# A nanobody against a bacterial HEPN domain-containing protein

Target sequence, possibly one domain of the protein: MDIQKVKNYWLEEAEDDLRVMYHLFESRDYSYALFFGHLTAEKILKALYVVRNKEHAPYSHNLERVAVLSGIELTDDMSSQLEKISRYNIESRYPDDMREFRKLCTEEFTQNEISQIEEIFKWVRSMLI

Starting nanobody: QVQLVESGGGLVQPGGSLRLSCAASGFTFSSSLMSWVRQAPGEGFEWVSSIRSTGYTRDGDSAKGRFTTSRDDAKNTLYLQMSNLQPEDTGVYYCATGRFAKDLGAIDSWGQGTQVTVSS

Backbone model:
């Protein structure tokens, strides 16, 4: 297995989803922007997993688990942030729950969450080197 | 108080290059969306480019292929590297910050601008 090629796959996928997150935010599609923010965080953590473990990333959507498996020592604050971001996976939501989530996703709320996702992305990216 | 100070403008020949800088203070630069906006003589404002805290850039039509936007968060500085400049690039170039990339109405703060003149 070519570790750098597999790591670059996940990193490029994360960067693609990051761009989509920004586009959706600018279009005021806030809940979908956060869904792609969740995908961004998942994929960059999988890039780190590949570098740290020298094997293909696990099939998991649990951000905390992937972070721990990648050798990250999570603070309580970071663990709470990753758990929260994991909940933005809208594919697992029922219609009533999705309606309530969309109401939560105001411009201000979504901007704050995007900022947290950006900090996580930059932090994990710095570990890939 | 937010302050944005542009520099690096000047007179260049067509085909030339310039690097603009914007020194920022009074806000958390490293987490902010930063933009370049320009105004040609007698014209309205034109969005040139934006860069997110992650380094993701979006370019307006006038910038694609010729201008590169970058940031140095350690120095609180935004950059615009301009190449292959043409007379239609003449104008005042402003550094700006706001919540949306190309929505000029959503800009929170502007600099005073730096003059770029492209002439034979």
């Amino acid at each position: 297995m070519d570790i750098q090629k597999v790591k670059n796959y996940w990193l490029e996928e994360a960067e693609d989803d990051l761009r989509v997150m920004y586009h959706l935010f600018e279009s005021r599609d806030y809940s979908y922007a956060l869904f792609f923010g969740h995908l961004t965080a998942e994929k960059i953590l999988k890039a780190l997993y590949v570098v740290r473990n020298k094997e293909h990333a696990p099939y998991s959507h649990n951000l905390e688990r992937v972070a721990v498996l990648s050798g990250i020592e999570l603070t309580d604050d970071m663990s709470s942030q990753l758990e929260k971001i994991s909940r933005y996976n809208i594919e697992s939501r029922y219609p009533d729950d999705m309606r309530e989530f969309r109401k939560l996703c105001t411009e201000e709320f979504t901007q704050n969450e995007i900022s947290q996702i950006e900090e996580i992305f930059k932090w994990v990216r710095s570990m890939l080197i | 108080q937010v302050q944005l100070v542009e520099s690096g403008g000047g007179l260049v020949q067509p085909g030339g290059s310039l690097r603009l800088s914007c020194a920022a203070s009074g806000f958390t630069f490293s987490s902010s969306l930063m933009s370049w906006v320009r105004q040609a003589p007698g014209e309205g404002f034109e969005w040139v480019s934006s860069i997110r805290s992650t380094g993701y850039t979006r370019d307006g039509d006038s910038a694609k292929g010729r201008f590169t936007t970058s940031r140095d968060d350690a120095k609180n500085t935004l950059y615009l590297q301009m190449s292959n400049l043409q007379p239609e690039d003449t104008g005042v170039y402003y550094c700006a910050t706001g919540r949306f990339a190309k929505d000029l109405g959503a800009i929170d703060s502007w600099g005073q601008g730096t003059q770029v003149t492209v002439s034979s």

The site is largely helical, running from target Leu18 to Tyr30 and from Glu107 to Arg125, with Arg28 in a loop. Numbering is sequential along each chain, rather than by an antibody scheme, and every mutation is in the nanobody. All structures and outcomes come from computational predictions of the interface, not from measurements.

## The CDR2 and CDR3 loops

Problem: Ser53 hydrogen-bonds to target Glu118, and Tyr56 lies against target Arg19 and Tyr22. How does Ser53Arg with Tyr56Ile compare with the starting design?

Solution: It ranks far worse and has no reliable pose. Arginine may crowd the space serine fills, or isoleucine may cover less surface than the ring.

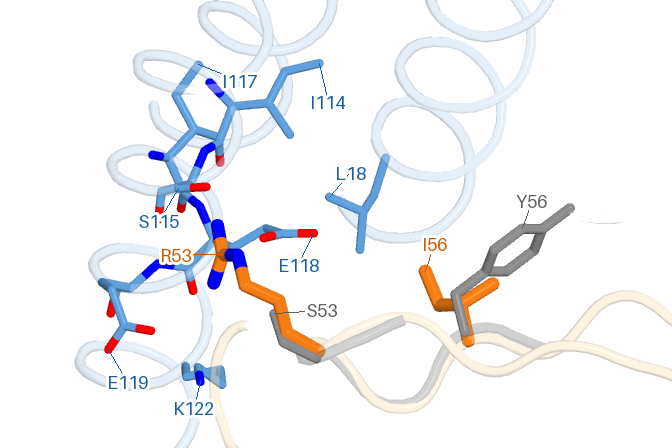
Ser53Arg and Tyr56Ile overlaid on the earlier pose near target Leu18 and Glu118, with old side chains gray, new ones orange and target residues blue. Dashes in these pictures mark polar contacts in a single prediction; the description keeps to bonds found in a majority of the models.

Problem: Arg52 touches target Tyr22 and forms a salt bridge with Glu26, while Phe100 rests on target Phe25, Glu26 and Glu107. What do Arg52Val and Phe100Val do?

Solution: The mutant is predicted to bind far more weakly, and its placement is uncertain. Short valines probably cannot reach these partners.

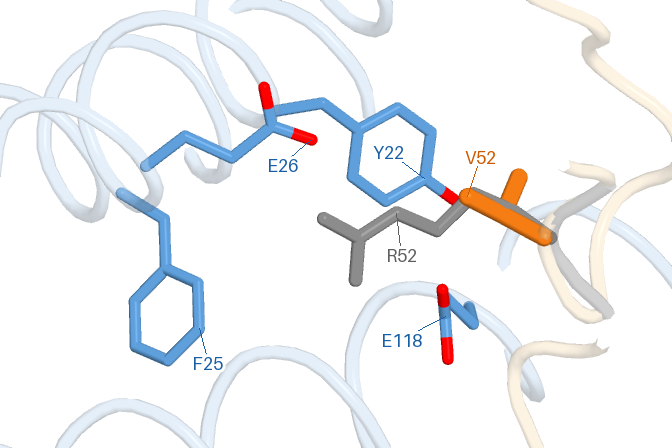
Arg52Val overlaid on the earlier pose near target Tyr22 and Glu26.

Problem: Tyr56 covers target Arg19 and Tyr22, and Arg58 pairs with target Glu26. What follows from Tyr56Thr and Arg58Lys?

Solution: The design ranks far lower, with no dependable pose. Lysine keeps the charge, so the lost ring or arginine's longer, forked tip may matter.

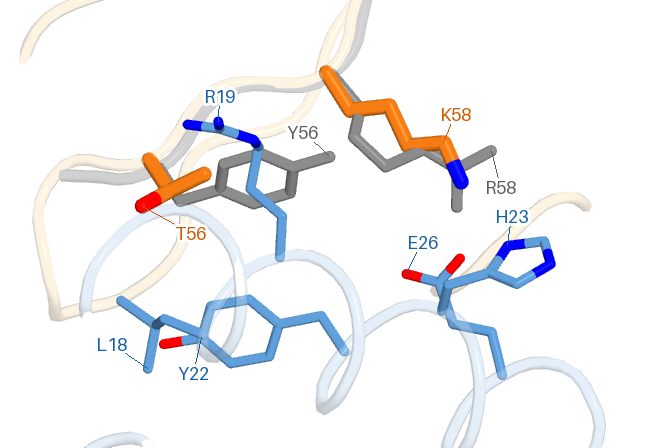
Tyr56Thr and Arg58Lys overlaid on the earlier pose near target Arg19, Tyr22 and Glu26.

Problem: Asp103 only grazes target Arg28. How does Asp103Trp fare alongside Tyr56Asp, which replaces the ring on target Arg19 and Tyr22?

Solution: A far weaker binder is expected, and no clear pose emerges. Aspartate could attract Arg19 but probably cannot replace the ring's packing; tryptophan's role is unresolved.

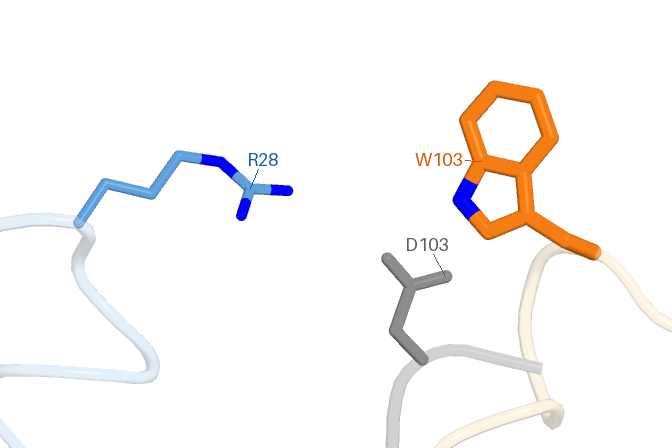
Asp103Trp overlaid on the earlier pose near target Arg28.

Problem: Thr54 nestles against target Leu18, Glu118 and Phe121, and hydrogen-bonds to Tyr22 and, through its backbone, Arg125. What if Thr54Tyr joins Tyr56Met, beside target Arg19 and Tyr22?

Solution: This mutant ranks far worse and cannot be placed confidently. Tyrosine may overfill threonine's niche, and flexible methionine may substitute poorly for a flat ring.

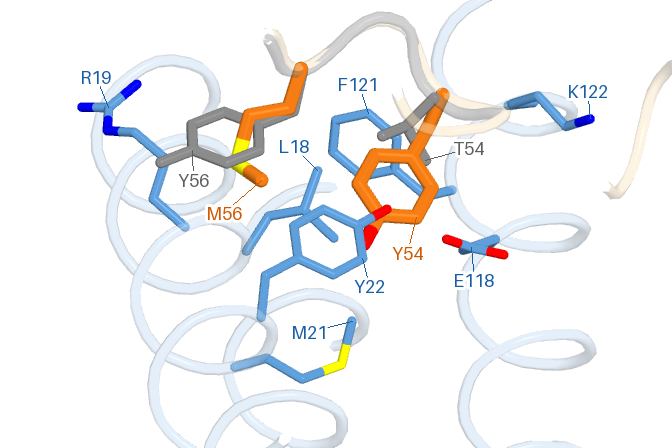
Thr54Tyr and Tyr56Met overlaid on the earlier pose near target Leu18, Arg19, Tyr22 and Phe121.

Problem: Thr54Arg changes that same niche, and Arg58His replaces a partner of target Glu26. What is the effect?

Solution: Predicted binding is far worse, and the pose is unresolved. Arginine may be too bulky at 54, while the shorter, mostly neutral histidine is unlikely to keep the salt bridge.

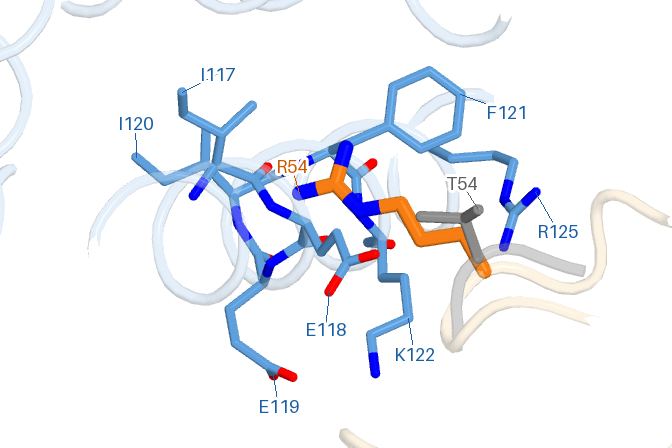
Thr54Arg overlaid on the earlier pose near target Glu118, Phe121 and Arg125.

Problem: Arg99 forms a salt bridge with target Glu107. How does Arg99Leu do with Tyr56Ser, next to target Arg19 and Tyr22?

Solution: The pair ranks far lower, without a trustworthy pose. Losing the ring again is a plausible cause, though leucine's share cannot be separated.

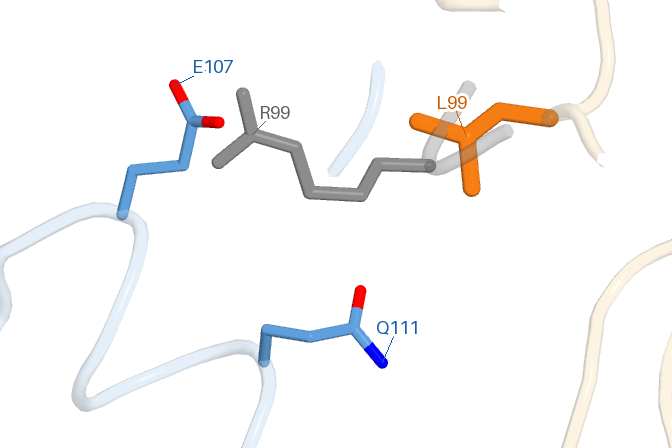
Arg99Leu overlaid on the earlier pose near target Glu107 and Gln111.

Problem: Tyr56Asn and Arg58Leu alter the contacts with target Arg19, Tyr22 and Glu26. How does this mutant compare?

Solution: It is expected to be a far weaker binder, with no settled pose. Asparagine offers little packing surface, and leucine cannot pair with an acid.

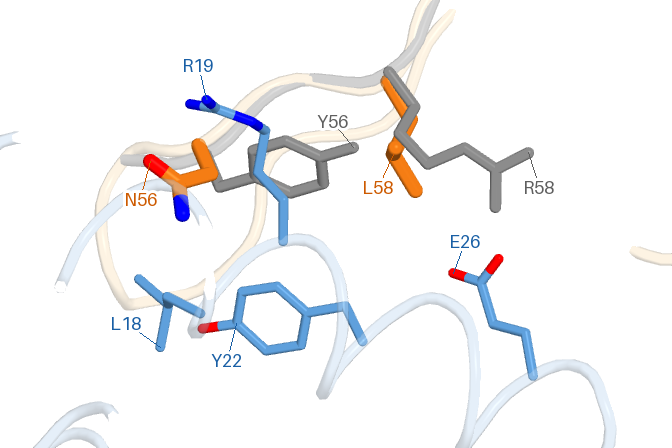
Tyr56Asn and Arg58Leu overlaid on the earlier pose near target Arg19, Tyr22 and Glu26.

Problem: Arg52 and Tyr56 both touch target Tyr22. What happens with Arg52Val and Tyr56Ala?

Solution: The mutant ranks far worse and lacks a credible pose, so the starting design remains the best so far. Shrinking both side chains probably leaves Tyr22 uncovered.

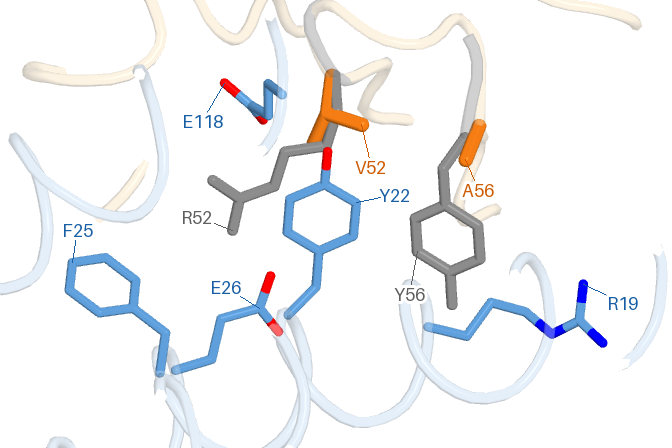
Arg52Val and Tyr56Ala overlaid on the earlier pose near target Arg19, Tyr22 and Glu26.

## Around target Glu26 and Glu107

Problem: Arg99 pairs with target Glu107, and Phe100 lies on target Phe25, Glu26 and Glu107. What do Arg99Ile and Phe100Arg do?

Solution: The mutant ranks better, and both mutations carry forward. Ile99 packs against target Glu107 and Gln111. Arg100 takes over the Glu107 salt bridge, still lies along Phe25 and Glu26, and hydrogen-bonds to Tyr30 and the Phe25 backbone. The nanobody's Ala101 gains a backbone hydrogen bond to Glu26. This polar network plausibly outweighs the like charge of target Arg28 nearby, although neither mutation is tested alone.

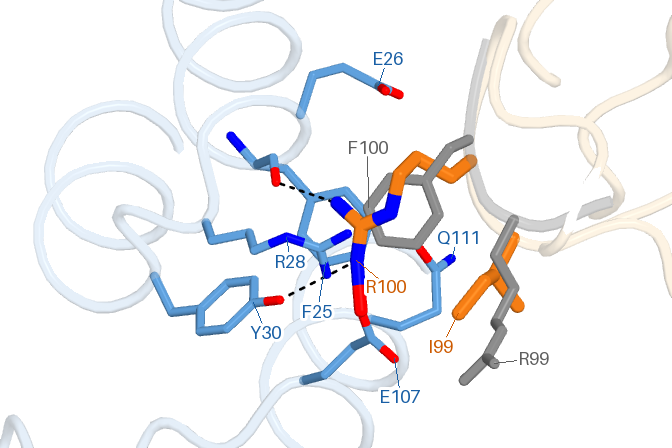
Arg99Ile and Phe100Arg with target Phe25, Glu26, Arg28, Tyr30, Glu107 and Gln111.

Problem: Arg52 meets target Tyr22 and Glu26, and Ile99 meets target Glu107 and Gln111. How do Arg52Tyr and Ile99Lys compare with the best design so far?

Solution: The mutant is predicted to bind more tightly, and both are kept. Tyr52 packs against Tyr22 and hydrogen-bonds to Glu26. Lys99 only brushes target Phe25, Glu107 and Gln111, and Ala101 loses its hydrogen bond. The contacts do not clearly explain the gain, though a neutral ring may suit a spot where Arg58 already supplies positive charge.

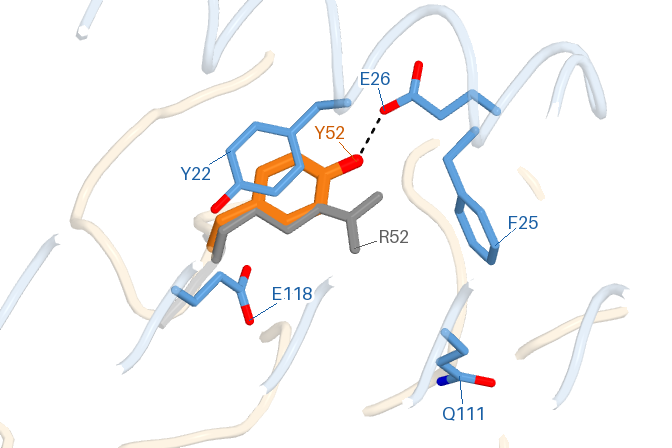
Arg52Tyr with target Tyr22, Phe25 and Glu26.

Problem: Tyr52 touches target Tyr22 and Glu26, while Arg58 now leans on target His23 as well as pairing with Glu26. What about Tyr52Asn with Arg58Lys?

Solution: It ranks far lower than the best design so far, with no reliable pose. Asparagine may be too short to span Tyr22 and Glu26, and lysine may again substitute poorly for arginine.

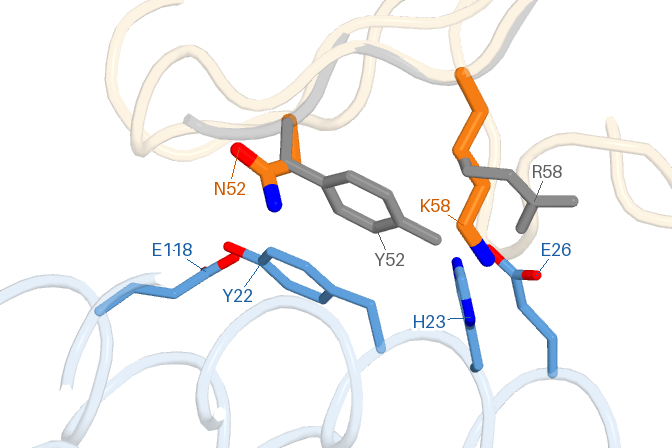
Tyr52Asn and Arg58Lys overlaid on the earlier pose near target Tyr22, His23 and Glu26.

## Around target Glu118 and Arg28

Problem: Ser31 in CDR1 makes only glancing contact with target Glu118, Glu119 and Lys122, and Ala106 has no consistent partner. What do Ser31Arg and Ala106Gly do?

Solution: A stronger binder is expected, and this becomes the best design so far. Arg31 hydrogen-bonds to target Ser115 and lies against Glu119, while Gly106 has no lasting contact. Arginine's reach toward an acidic patch is the likelier reason, but glycine could affect the loop's shape.

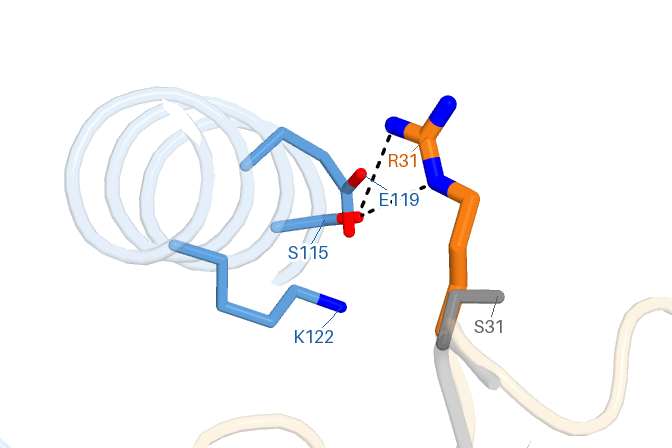
Ser31Arg with target Ser115, Glu119 and Lys122.

Problem: The hydroxyls of Ser53 and Thr54 bond to target Glu118 and Tyr22, respectively. How do Ser53Ala and Thr54Val fare?

Solution: The mutant ranks worse and is set aside. Ala53 still touches Glu118, and Val54 fills the niche and keeps the backbone bond to target Arg125, but both hydroxyl bonds vanish. So do two links present in the best design so far: Tyr56's hydrogen bond to target His23 and Asp103's salt bridge to target Arg28. Shape alone seems insufficient here.

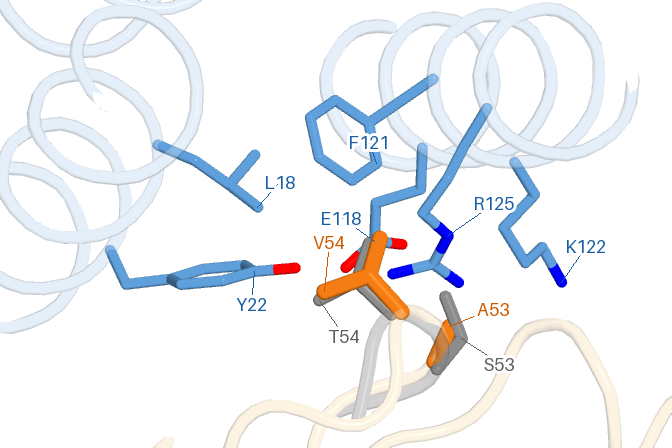
Ser53Ala and Thr54Val with target Leu18, Tyr22, Glu118 and Phe121.

Problem: Lys99 now rests on target Glu107, and Asp103 pairs with target Arg28. What follows from Lys99Val and Asp103Phe?

Solution: The mutant is predicted to bind far worse and is not kept. Val99 touches target Gln111 instead, and Phe103 lies on target Glu26. Since uncharged isoleucine is tolerated at 99, the lost Arg28 salt bridge is the likelier cause.

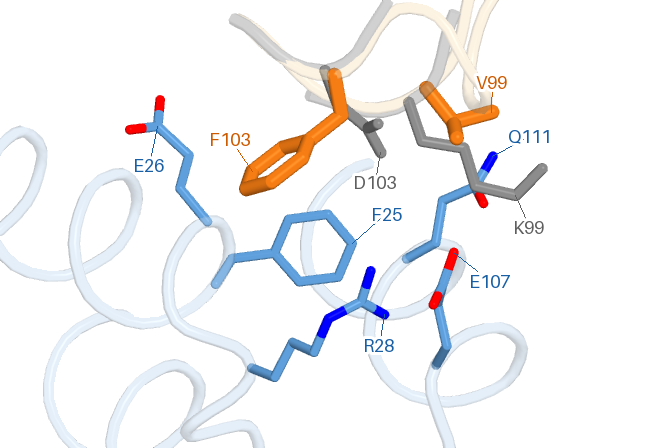
Lys99Val and Asp103Phe with target Glu26, Arg28, Glu107 and Gln111.

## The whole interface

The best design carries Ser31Arg, Arg52Tyr, Arg99Lys, Phe100Arg and Ala106Gly. It ranks far better than the start, and its interface is predicted with confidence.

Final nanobody: QVQLVESGGGLVQPGGSLRLSCAASGFTFSRSLMSWVRQAPGEGFEWVSSIYSTGYTRDGDSAKGRFTTSRDDAKNTLYLQMSNLQPEDTGVYYCATGKRAKDLGGIDSWGQGTQVTVSS

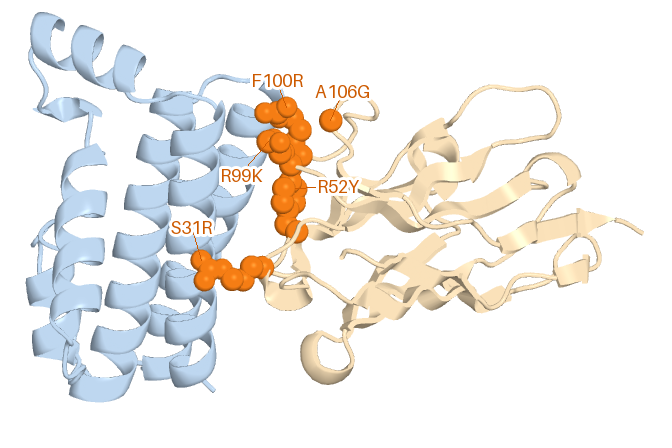
The final complex, with the target pale blue, the nanobody pale orange and the changed side chains as orange spheres.

Because the mutations come in pairs, the preference at each position is an inference. In CDR2, the predictions favor Tyr52 and Tyr56 against target Tyr22, with hydrogen bonds to Glu26 and His23, and Arg58 paired with Glu26. They favor small hydroxyl side chains at 53 and 54, facing target Glu118 and Tyr22.

In CDR3, they favor Arg100 reaching target Phe25, Tyr30 and Glu107, and an acid at 103 opposite target Arg28. Position 99 is more tolerant, accepting isoleucine or lysine. In CDR1, Arg31 reaches target Ser115 and Glu119, while Ser30's backbone bonds to Lys122.

The changes to avoid, on these predictions, are replacing Tyr56 or Arg58, shortening 52, putting valine at 100, adding bulk or removing hydroxyls at 53 and 54, and placing an aromatic ring at 103.